Client: I have a nanobody designed against a RING-type domain-containing protein from Bacteroidota, possibly just one domain of it.

The target sequence is: MAEVRIACPKCDWEPDGKPYWSCTCGHVWNTFDTGGRCPACKKQWEWTQCVVHAGGCLAMSPHLDWYRGLDEWLEEEISKIEVIVETS

The starting nanobody is: QVQLQESGGGLVQAGGSLRLSCAASGTDIFFILMGWYRQAPGKERELVAGIILGIRKIYADSVKSRFTISRDNAKNTVYLQMNSLKPEDTAVYYCAAEKFTSGVKRYWGQGTQVTVSS

Predicted starting complex, target first:
């Protein structure tokens, strides 16, 4: 079964739960607690920069690309339904 | 501390419509995926429809043209509009929400019964 994990799509750095990300409104938080949405001003951040000083890199990647294995997970969920329908 | 509360189920005749709602409450209620599963007696729970944070709506083939999923981010609520209902749609419908965070399991509501009579 496909599993989803959170890691930088470029260097595979895994967030450690600390609040490294800042919004243009000044709020600092762990973006992965909210799926990229600032909890103070509600701005949706579609891109997420990796954290070089915590062991990551300088890349900025689409936020959803950090959810490694998500596309495979979705295909399995959909394929299970389609396979069940086709075989019965 | 997350709770999912479904509503909108009931009894309806074939060809009719129902609208299910799932409201998320508690702390830390941001989810990557929210969606609907259903389970008929003697069958496994199956994905019906899902919505991913601003990217994709997904549907089981059996409901694709008849059901519509939508989300109201201000209310943290997901809706399932079910049209052209068939007796085969009879099941308990469960709201599900996923963070994909390590160590955090999928959240489930208690379920709402949908019964479609012929």
């Amino acid at each position: 079964m496909a599993e989803v994990r959170i890691a930088c799509p470029k260097c595979d750095w895994e967030p450690d739960g600390k609040p490294y990300w800042s919004c243009t409104c000044g709020h600092v938080w762990n973006t992965f607690d909210t799926g990229g949405r600032c909890p103070a001003c509600k701005k949706q951040w579609e891109w997420t920069q990796c954290v070089v000083h915590a062991g990551g890199c300088l890349a900025m990647s689409p936020h959803l690309d950090w959810y490694r294995g998500l596309d495979e997970w979705l295909e399995e969920e959909i394929s299970k339904i389609e396979v069940i329908v086709e075989t019965s | 501390q997350v709770q999912l509360q479904e509503s909108g189920g009931g009894l309806v005749q074939a060809g009719g419509s129902l609208r299910l709602s799932c409201a998320a409450s508690g702390t830390d209620i941001f989810f990557i995926l929210m969606g609907w599963y259903r389970q008929a007696p003697g069958k496994e729970r199956e994905l019906v429809a899902g919505i991913i944070l601003g990217i994709r709506k997904i549907y089981a083939d059996s409901v694709k043209s008849r059901f519509t999923i939508s989300r109201d981010n201000a209310k943290n609520t997901v809706y399932l509009q079910m049209n052209s209902l068939k007796p085969e749609d009879t099941a308990v419908y469960y709201c599900a929400a996923e963070k994909f965070t390590s160590g955090v399991k999928r959240y489930w509501g208690q379920g709402t019964q949908v019964t479609v009579s012929s």

How does it sit?

Consultant: Every structure and binding effect here is a prediction, not a measurement. Numbering is sequential along each chain, with no antibody scheme.

In CDR1, F30 lies against target T34 and R37, I32 against target Y67, and L33 against target W73. In CDR2, I52 and I58 meet target L74, I58 also reaches target I78, and L53 covers target G35. In CDR3, F100 touches target V4, L70 and W73, while R106 rests on W73 and forms a salt bridge with target E77. Framework Y37 and L47 also meet E77, and framework D61 sits near the like-charged target E82.

Client: Is the mutant with I58→V and F100→L better, worse or the same?

Consultant: Worse, by prediction, so the starting design remains the baseline. Both edits shrink hydrophobic side chains, one facing target L74 and I78, the other target V4, L70 and W73. Lost packing is plausible, but the mutant has no reliable placement to inspect.

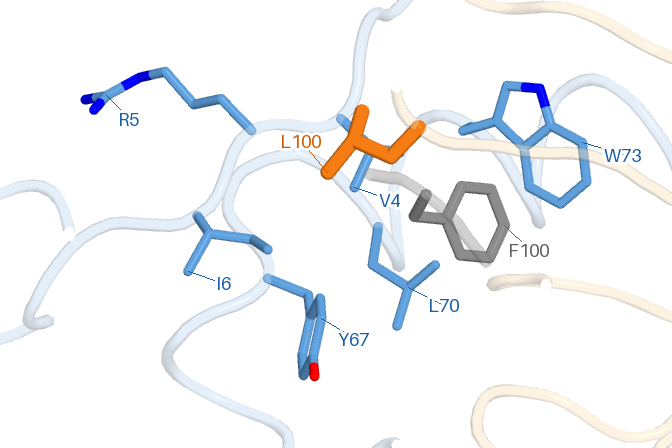
F100→L near target V4, L70 and W73, with the old side chain gray, the new one orange and target residues blue. The close-ups each come from a single predicted structure, whose polar contacts are dashed; the text follows the consensus of the predictions, so the two can differ.

Client: Is the version with I55→V, F100→L and V104→L a better binder?

Consultant: Yes, it is predicted to be, and it becomes the baseline. The binder repositions, and L100 lies along target V4, R5 and I6. Two previously idle positions engage: V55 with target L64, and L104 with target V4 and W73. Binder D28 gains target P39 and a salt bridge to K42, and F30 a backbone hydrogen bond to target D33, although target G35 and I78 lose their contacts with binder L53 and I58. F100→L appears in the previous mutant too, so its effect may depend on its partners.

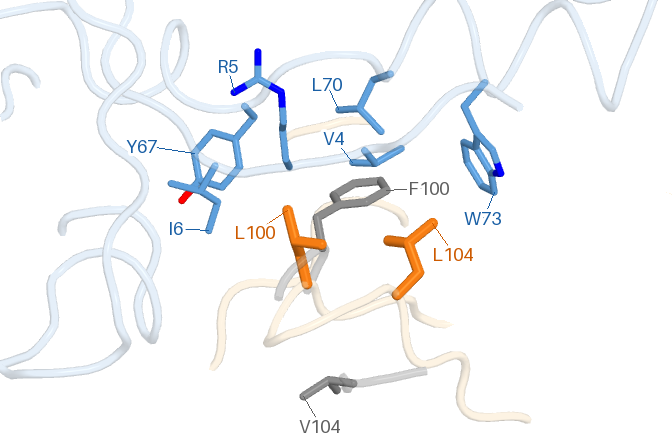
F100→L and V104→L near target V4, R5, I6 and W73.

Client: Evaluate F30→S with R56→I against that baseline.

Consultant: It probably underperforms by a wide margin. In the baseline, F30 covers target T34, G35 and Y67, while R56 in CDR2 pairs with target D71 and touches V85. Serine lacks the ring and isoleucine the charge, so either could matter. The mutant's placement is too uncertain to say more.

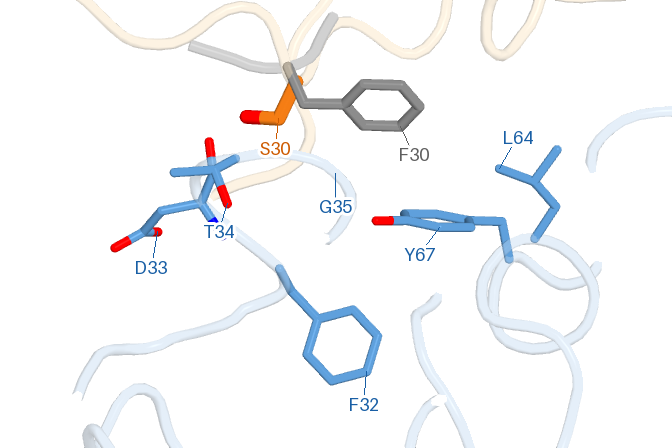
F30→S laid onto the earlier design's pose, near target T34, G35 and Y67.

Client: Does combining F30→Y, I32→L and L100→V reduce binding?

Consultant: Yes, the prediction is that it does. Y30 moves toward target R37 and P39, keeping T34 but losing the backbone bond to D33. L32 still meets target Y67, while V100 trades target V4 and R5 for Y67. The binder shifts and its D28 leaves target K42, so the cost may be spread across the interface.

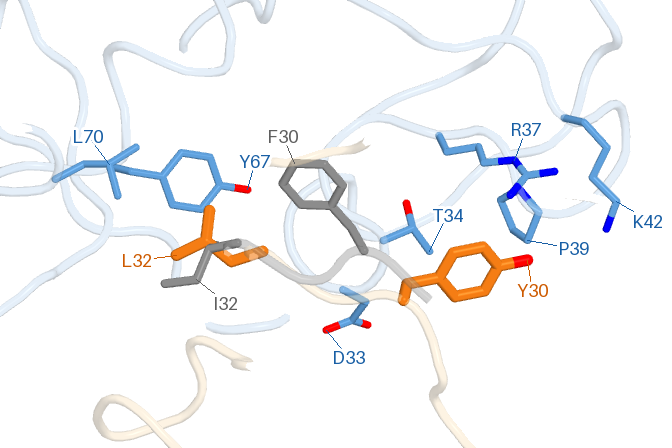
F30→Y and I32→L near target T34, R37, P39 and Y67.

Client: Is I29→F with F30→N an improvement?

Consultant: No, it is a large predicted step backward. Binder position 29 only grazes the target either way. N30 touches target D33 but gives up T34, G35 and Y67, suggesting that a small amide cannot replace the ring. Binder N76 gains a hydrogen bond to target R37 in the altered pose, but the salt bridge to target K42 disappears.

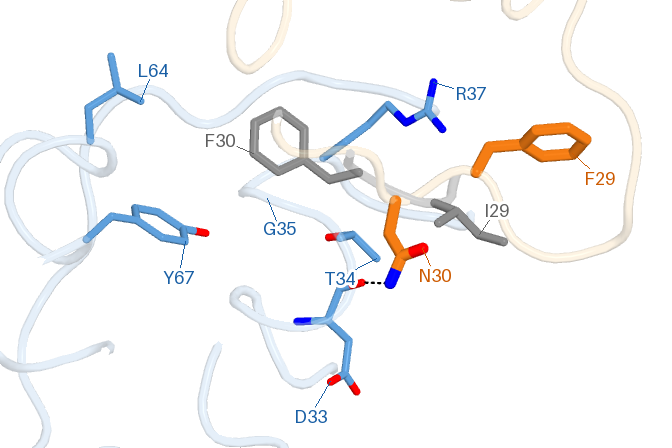
F30→N and I29→F near target D33, T34, R37 and Y67.

Client: What do I32→L, Y59→L and R106→K do together?

Consultant: They weaken predicted binding. L32 turns from target Y67 to V4 and L70, and binder positions 59 and 106 lose their faint contacts. As the binder moves, F30 loses its backbone bond and L104 leaves target V4. Leucine branches differently from isoleucine and may disturb its neighbours' fit.

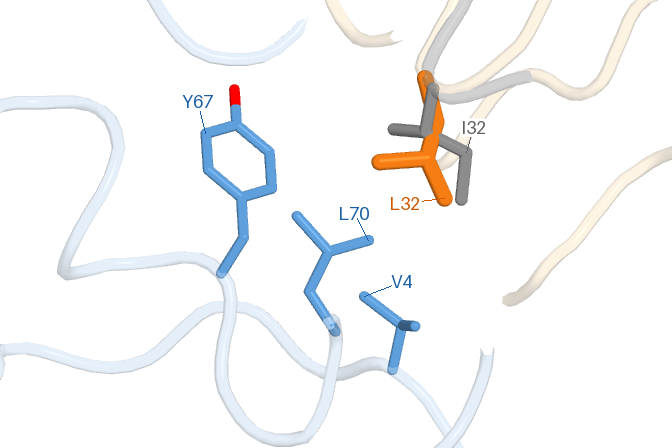
I32→L near target V4, Y67 and L70.

Client: Is the mutant with E98→V, S102→T and K105→L better, worse or the same?

Consultant: Better in the prediction, and all three CDR3 edits carry forward. V98 lies against target W73, as the glutamate does, while binder positions 102 and 105 stay clear of the target. A nonpolar neighbour may suit tryptophan better than a carboxylate, but the unchanged contacts do not explain the gain.

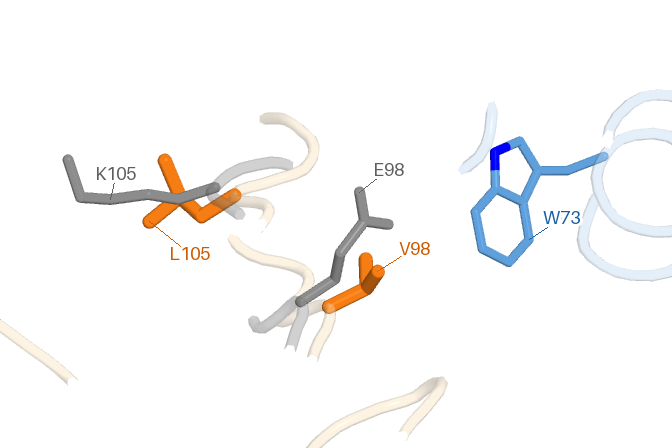
E98→V and K105→L, shown with target W73.

Client: Is the version with D28→T, I32→T and L53→I a better binder?

Consultant: No, it is predicted to be far poorer. T28 loses target P39 and has no charge to offer K42, and T32 loses target Y67. Baseline L53 nestles among target L64, Y67 and L70, whereas I53 exchanges L70 for G35. The binder also shifts, pulling L100 off target R5 and I6. Both charge pairing and hydrophobic packing seem to suffer.

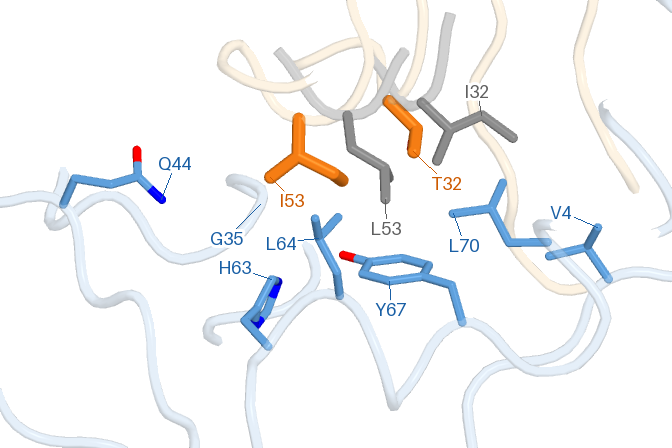
L53→I and I32→T near target G35, L64, Y67 and L70.

Client: Evaluate D28→P, F30→Y and I58→Y.

Consultant: This mutant probably falls far short of the baseline. P28 loses target P39 and K42. Y30 keeps the contacts with target T34, G35 and Y67, but not the backbone bond to D33. Y58 reaches target I78 and binder I52 gains target L70, yet that added packing apparently cannot offset the lost polar links.

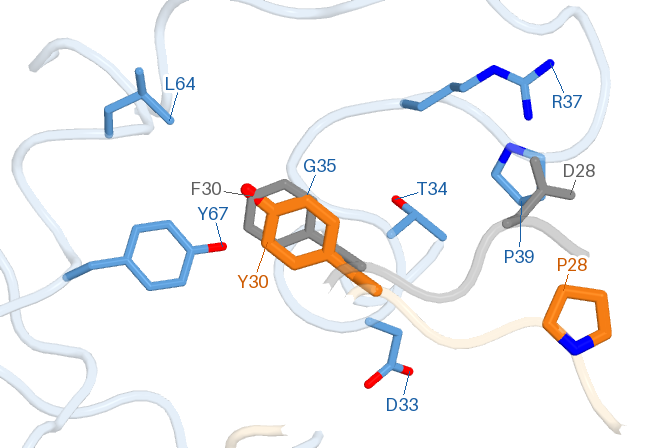
F30→Y and D28→P near target D33, T34, P39 and Y67.

Client: Does I52→L with K99→R reduce binding?

Consultant: No, it increases predicted binding, giving a new baseline. L52 switches from target L74 to L70, while binder I58 settles against L74, so both target leucines are covered. Where K99 only brushes target F32 and D33, R99 forms a salt bridge with D33, perhaps helped by arginine's broader charged tip. Either edit could be responsible.

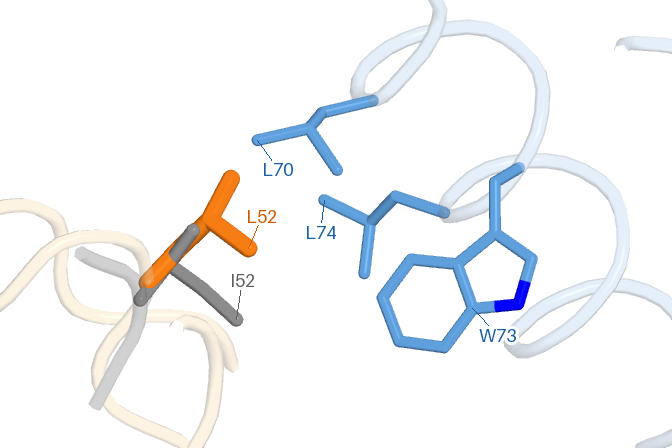
I52→L near target L70, W73 and L74.

Client: Is the mutant with F30→H, L33→M and R106→A an improvement?

Consultant: No, the prediction puts it far behind. Histidine brings a more polar ring to the site at target T34, G35 and Y67. Methionine replaces a leucine lying on target W73, and alanine cannot keep the salt bridge to target E77. With no dependable pose, these remain possible causes only.

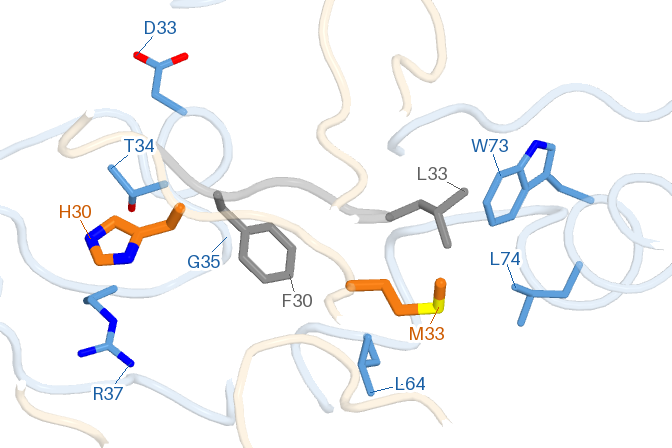
F30→H and L33→M near target T34, G35 and W73.

Client: What do I32→V, V98→L and R99→L do to binding?

Consultant: They are predicted to weaken it. V32 keeps target Y67 and adds L70, and L98 stays on target W73. L99, however, loses the salt bridge to target D33 and finds nothing else. That is the clearest loss, though it is not isolated.

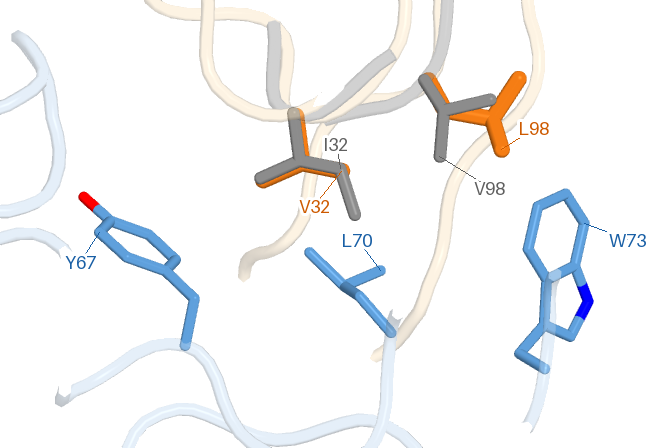
I32→V and V98→L near target Y67, L70 and W73.

Client: Is I32→V with L53→F better, worse or the same?

Consultant: Worse, as modelled. F53 keeps target L64 and Y67 but trades L70 for G35. The binder moves, V32 loses target Y67, and L52 also leaves target L70. The ring may fit this hydrophobic cluster less well than leucine does.

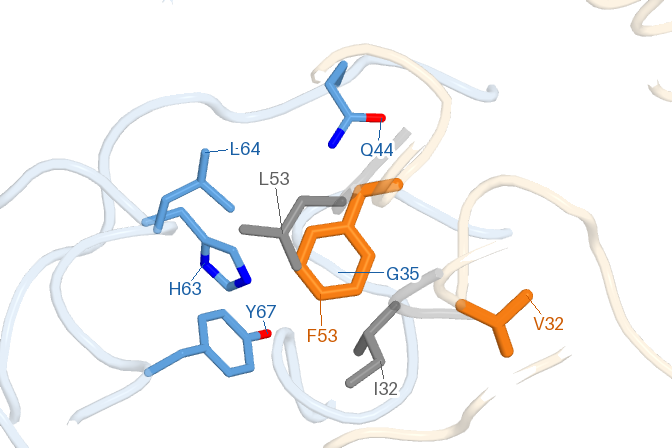
L53→F and I32→V near target G35, L64 and Y67, with the old binder laid onto the new pose.

Client: Is the version with F30→S, L53→W and L100→Y a better binder?

Consultant: No, it is expected to bind much more poorly. It removes the ring beside target T34 and Y67, and puts bulky aromatics where leucines meet target L64 and L70 at one site and V4 and I6 at another. Crowding is plausible, but no trustworthy pose emerges to show it.

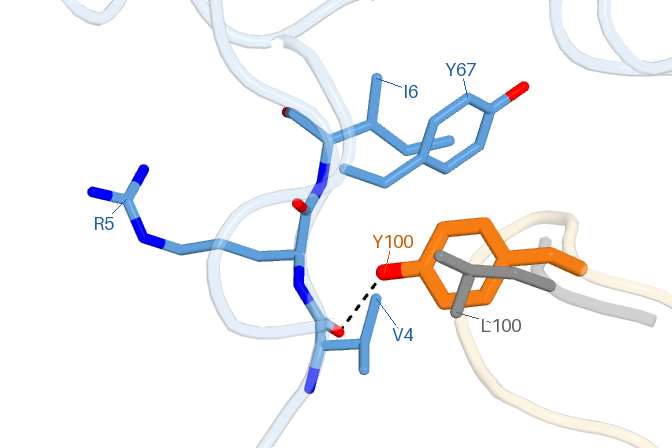
L100→Y near target V4, R5, I6 and Y67.

Client: Evaluate F30→P with L100→N.

Consultant: It probably underperforms badly. P30 retains only target T34 and loses the bond to D33; proline has neither an aromatic ring nor a backbone NH. Polar N100 just skims target V4, I6 and Y67. The displaced binder picks up contacts through CDR2 but loses the salt bridge to target K42.

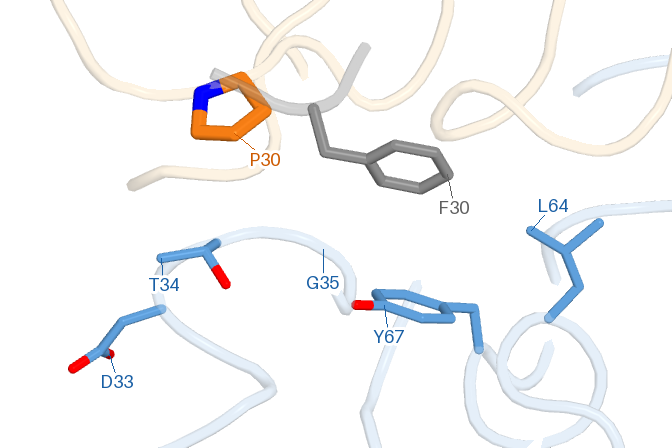
F30→P near target D33, T34, G35 and Y67.

Client: Does combining F30→W, L53→I and R99→L reduce binding?

Consultant: Yes, sharply, according to the prediction. W30 covers target D33, T34, G35 and Y67, but without the backbone bond. I53 again trades target L70 for G35, and L99 cannot pair with target D33. The binder resettles, its D28 leaving target K42 and its I32 leaving target Y67. New CDR2 contacts evidently do not compensate.

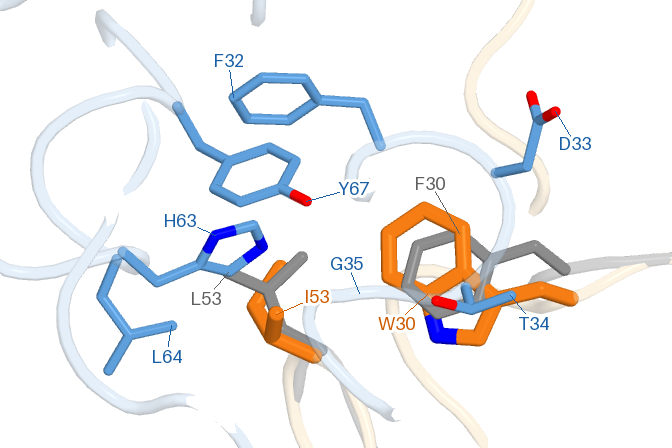
F30→W and L53→I near target D33, G35, L64 and Y67, with the old binder laid onto the new pose.

Client: Is M34→R with V98→F an improvement?

Consultant: Yes, a predicted improvement, and both edits join the baseline. Binder position 34 in CDR1 has no stable contact before or after. F98 lies against target W73, as valine does, and its ring may offer the tryptophan more surface. No new partner appears, so that explanation is tentative.

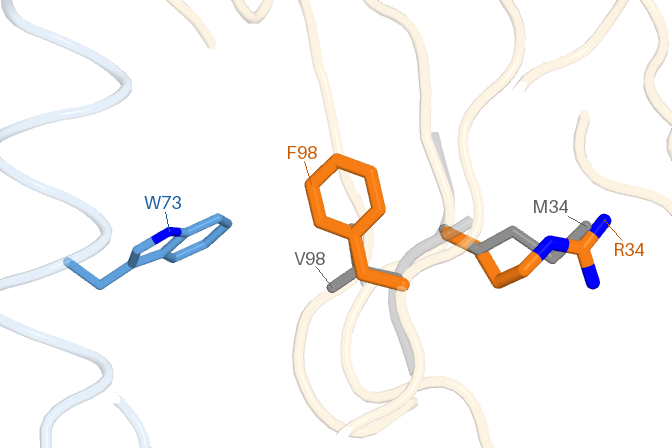
V98→F and M34→R, shown with target W73.

Client: What does F30→G with L104→G do?

Consultant: It greatly weakens predicted binding. G30 only grazes target D33 and T34, and G104 loses target V4 and W73. Glycine removes both side chains and may loosen the loops. The binder shifts and, despite some new packing, loses its salt bridges to target K42 and D33.

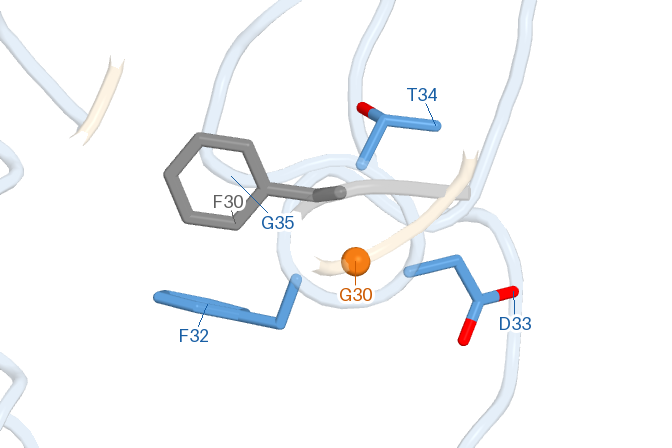
F30→G near target D33, T34 and G35, with the old binder laid onto the new pose.

Client: Is the mutant with I29→N, L53→I and F98→M better, worse or the same?

Consultant: Much worse, by prediction. N29 loses a marginal touch on target D33, and M98 stays on target W73. I53 keeps target L64, Y67 and L70 and adds G35, so the edited sites alone explain little. The likelier cost is the accompanying shift, which breaks binder D28's salt bridge and binder F30's backbone bond.

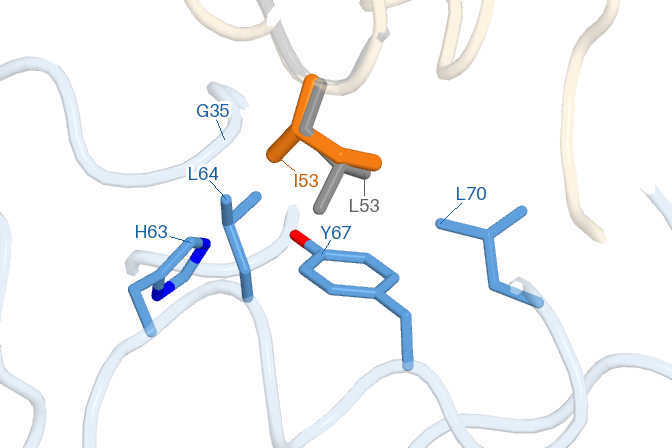
L53→I near target G35, L64, Y67 and L70, with the old binder laid onto the new pose.

Client: Which design comes out best overall?

Consultant: The one carrying M34→R, I52→L, I55→V, E98→F, K99→R, F100→L, S102→T, V104→L and K105→L. It is predicted to bind far better than the start, with a confidently modelled interface.

Its sequence is: QVQLQESGGGLVQAGGSLRLSCAASGTDIFFILRGWYRQAPGKERELVAGILLGVRKIYADSVKSRFTISRDNAKNTVYLQMNSLKPEDTAVYYCAAFRLTTGLLRYWGQGTQVTVSS

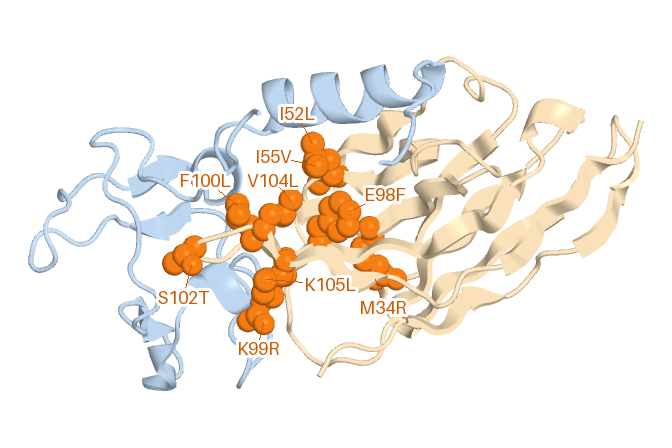
The final complex, with the target pale blue, the binder pale orange and side chains that differ from the start as orange spheres.

Client: What does this target want from a binder?

Consultant: The predictions favor a well-fitted hydrophobic centre with charge pairs around it. Binder L52, L53, I32 and I58 cover target L64, Y67, L70 and L74. Binder F98, L100 and L104 cover target W73 and the V4 to I6 stretch. Binder F30 lays its ring across target T34, G35 and Y67 while its backbone bonds to D33.

Around these, they favor aspartate at binder position 28 for target K42, and arginines at 56, 99 and 106 for target D71, D33 and E77, with binder Y37 also hydrogen-bonding to E77.

They disfavor replacing binder F30, even with another aromatic, swapping L53 for isoleucine or a ring, altering I32, and removing the paired charges. Every mutant combines edits, so these are patterns rather than isolated effects, but new contacts do not appear to make up for dislodging CDR1 from target D33 and K42.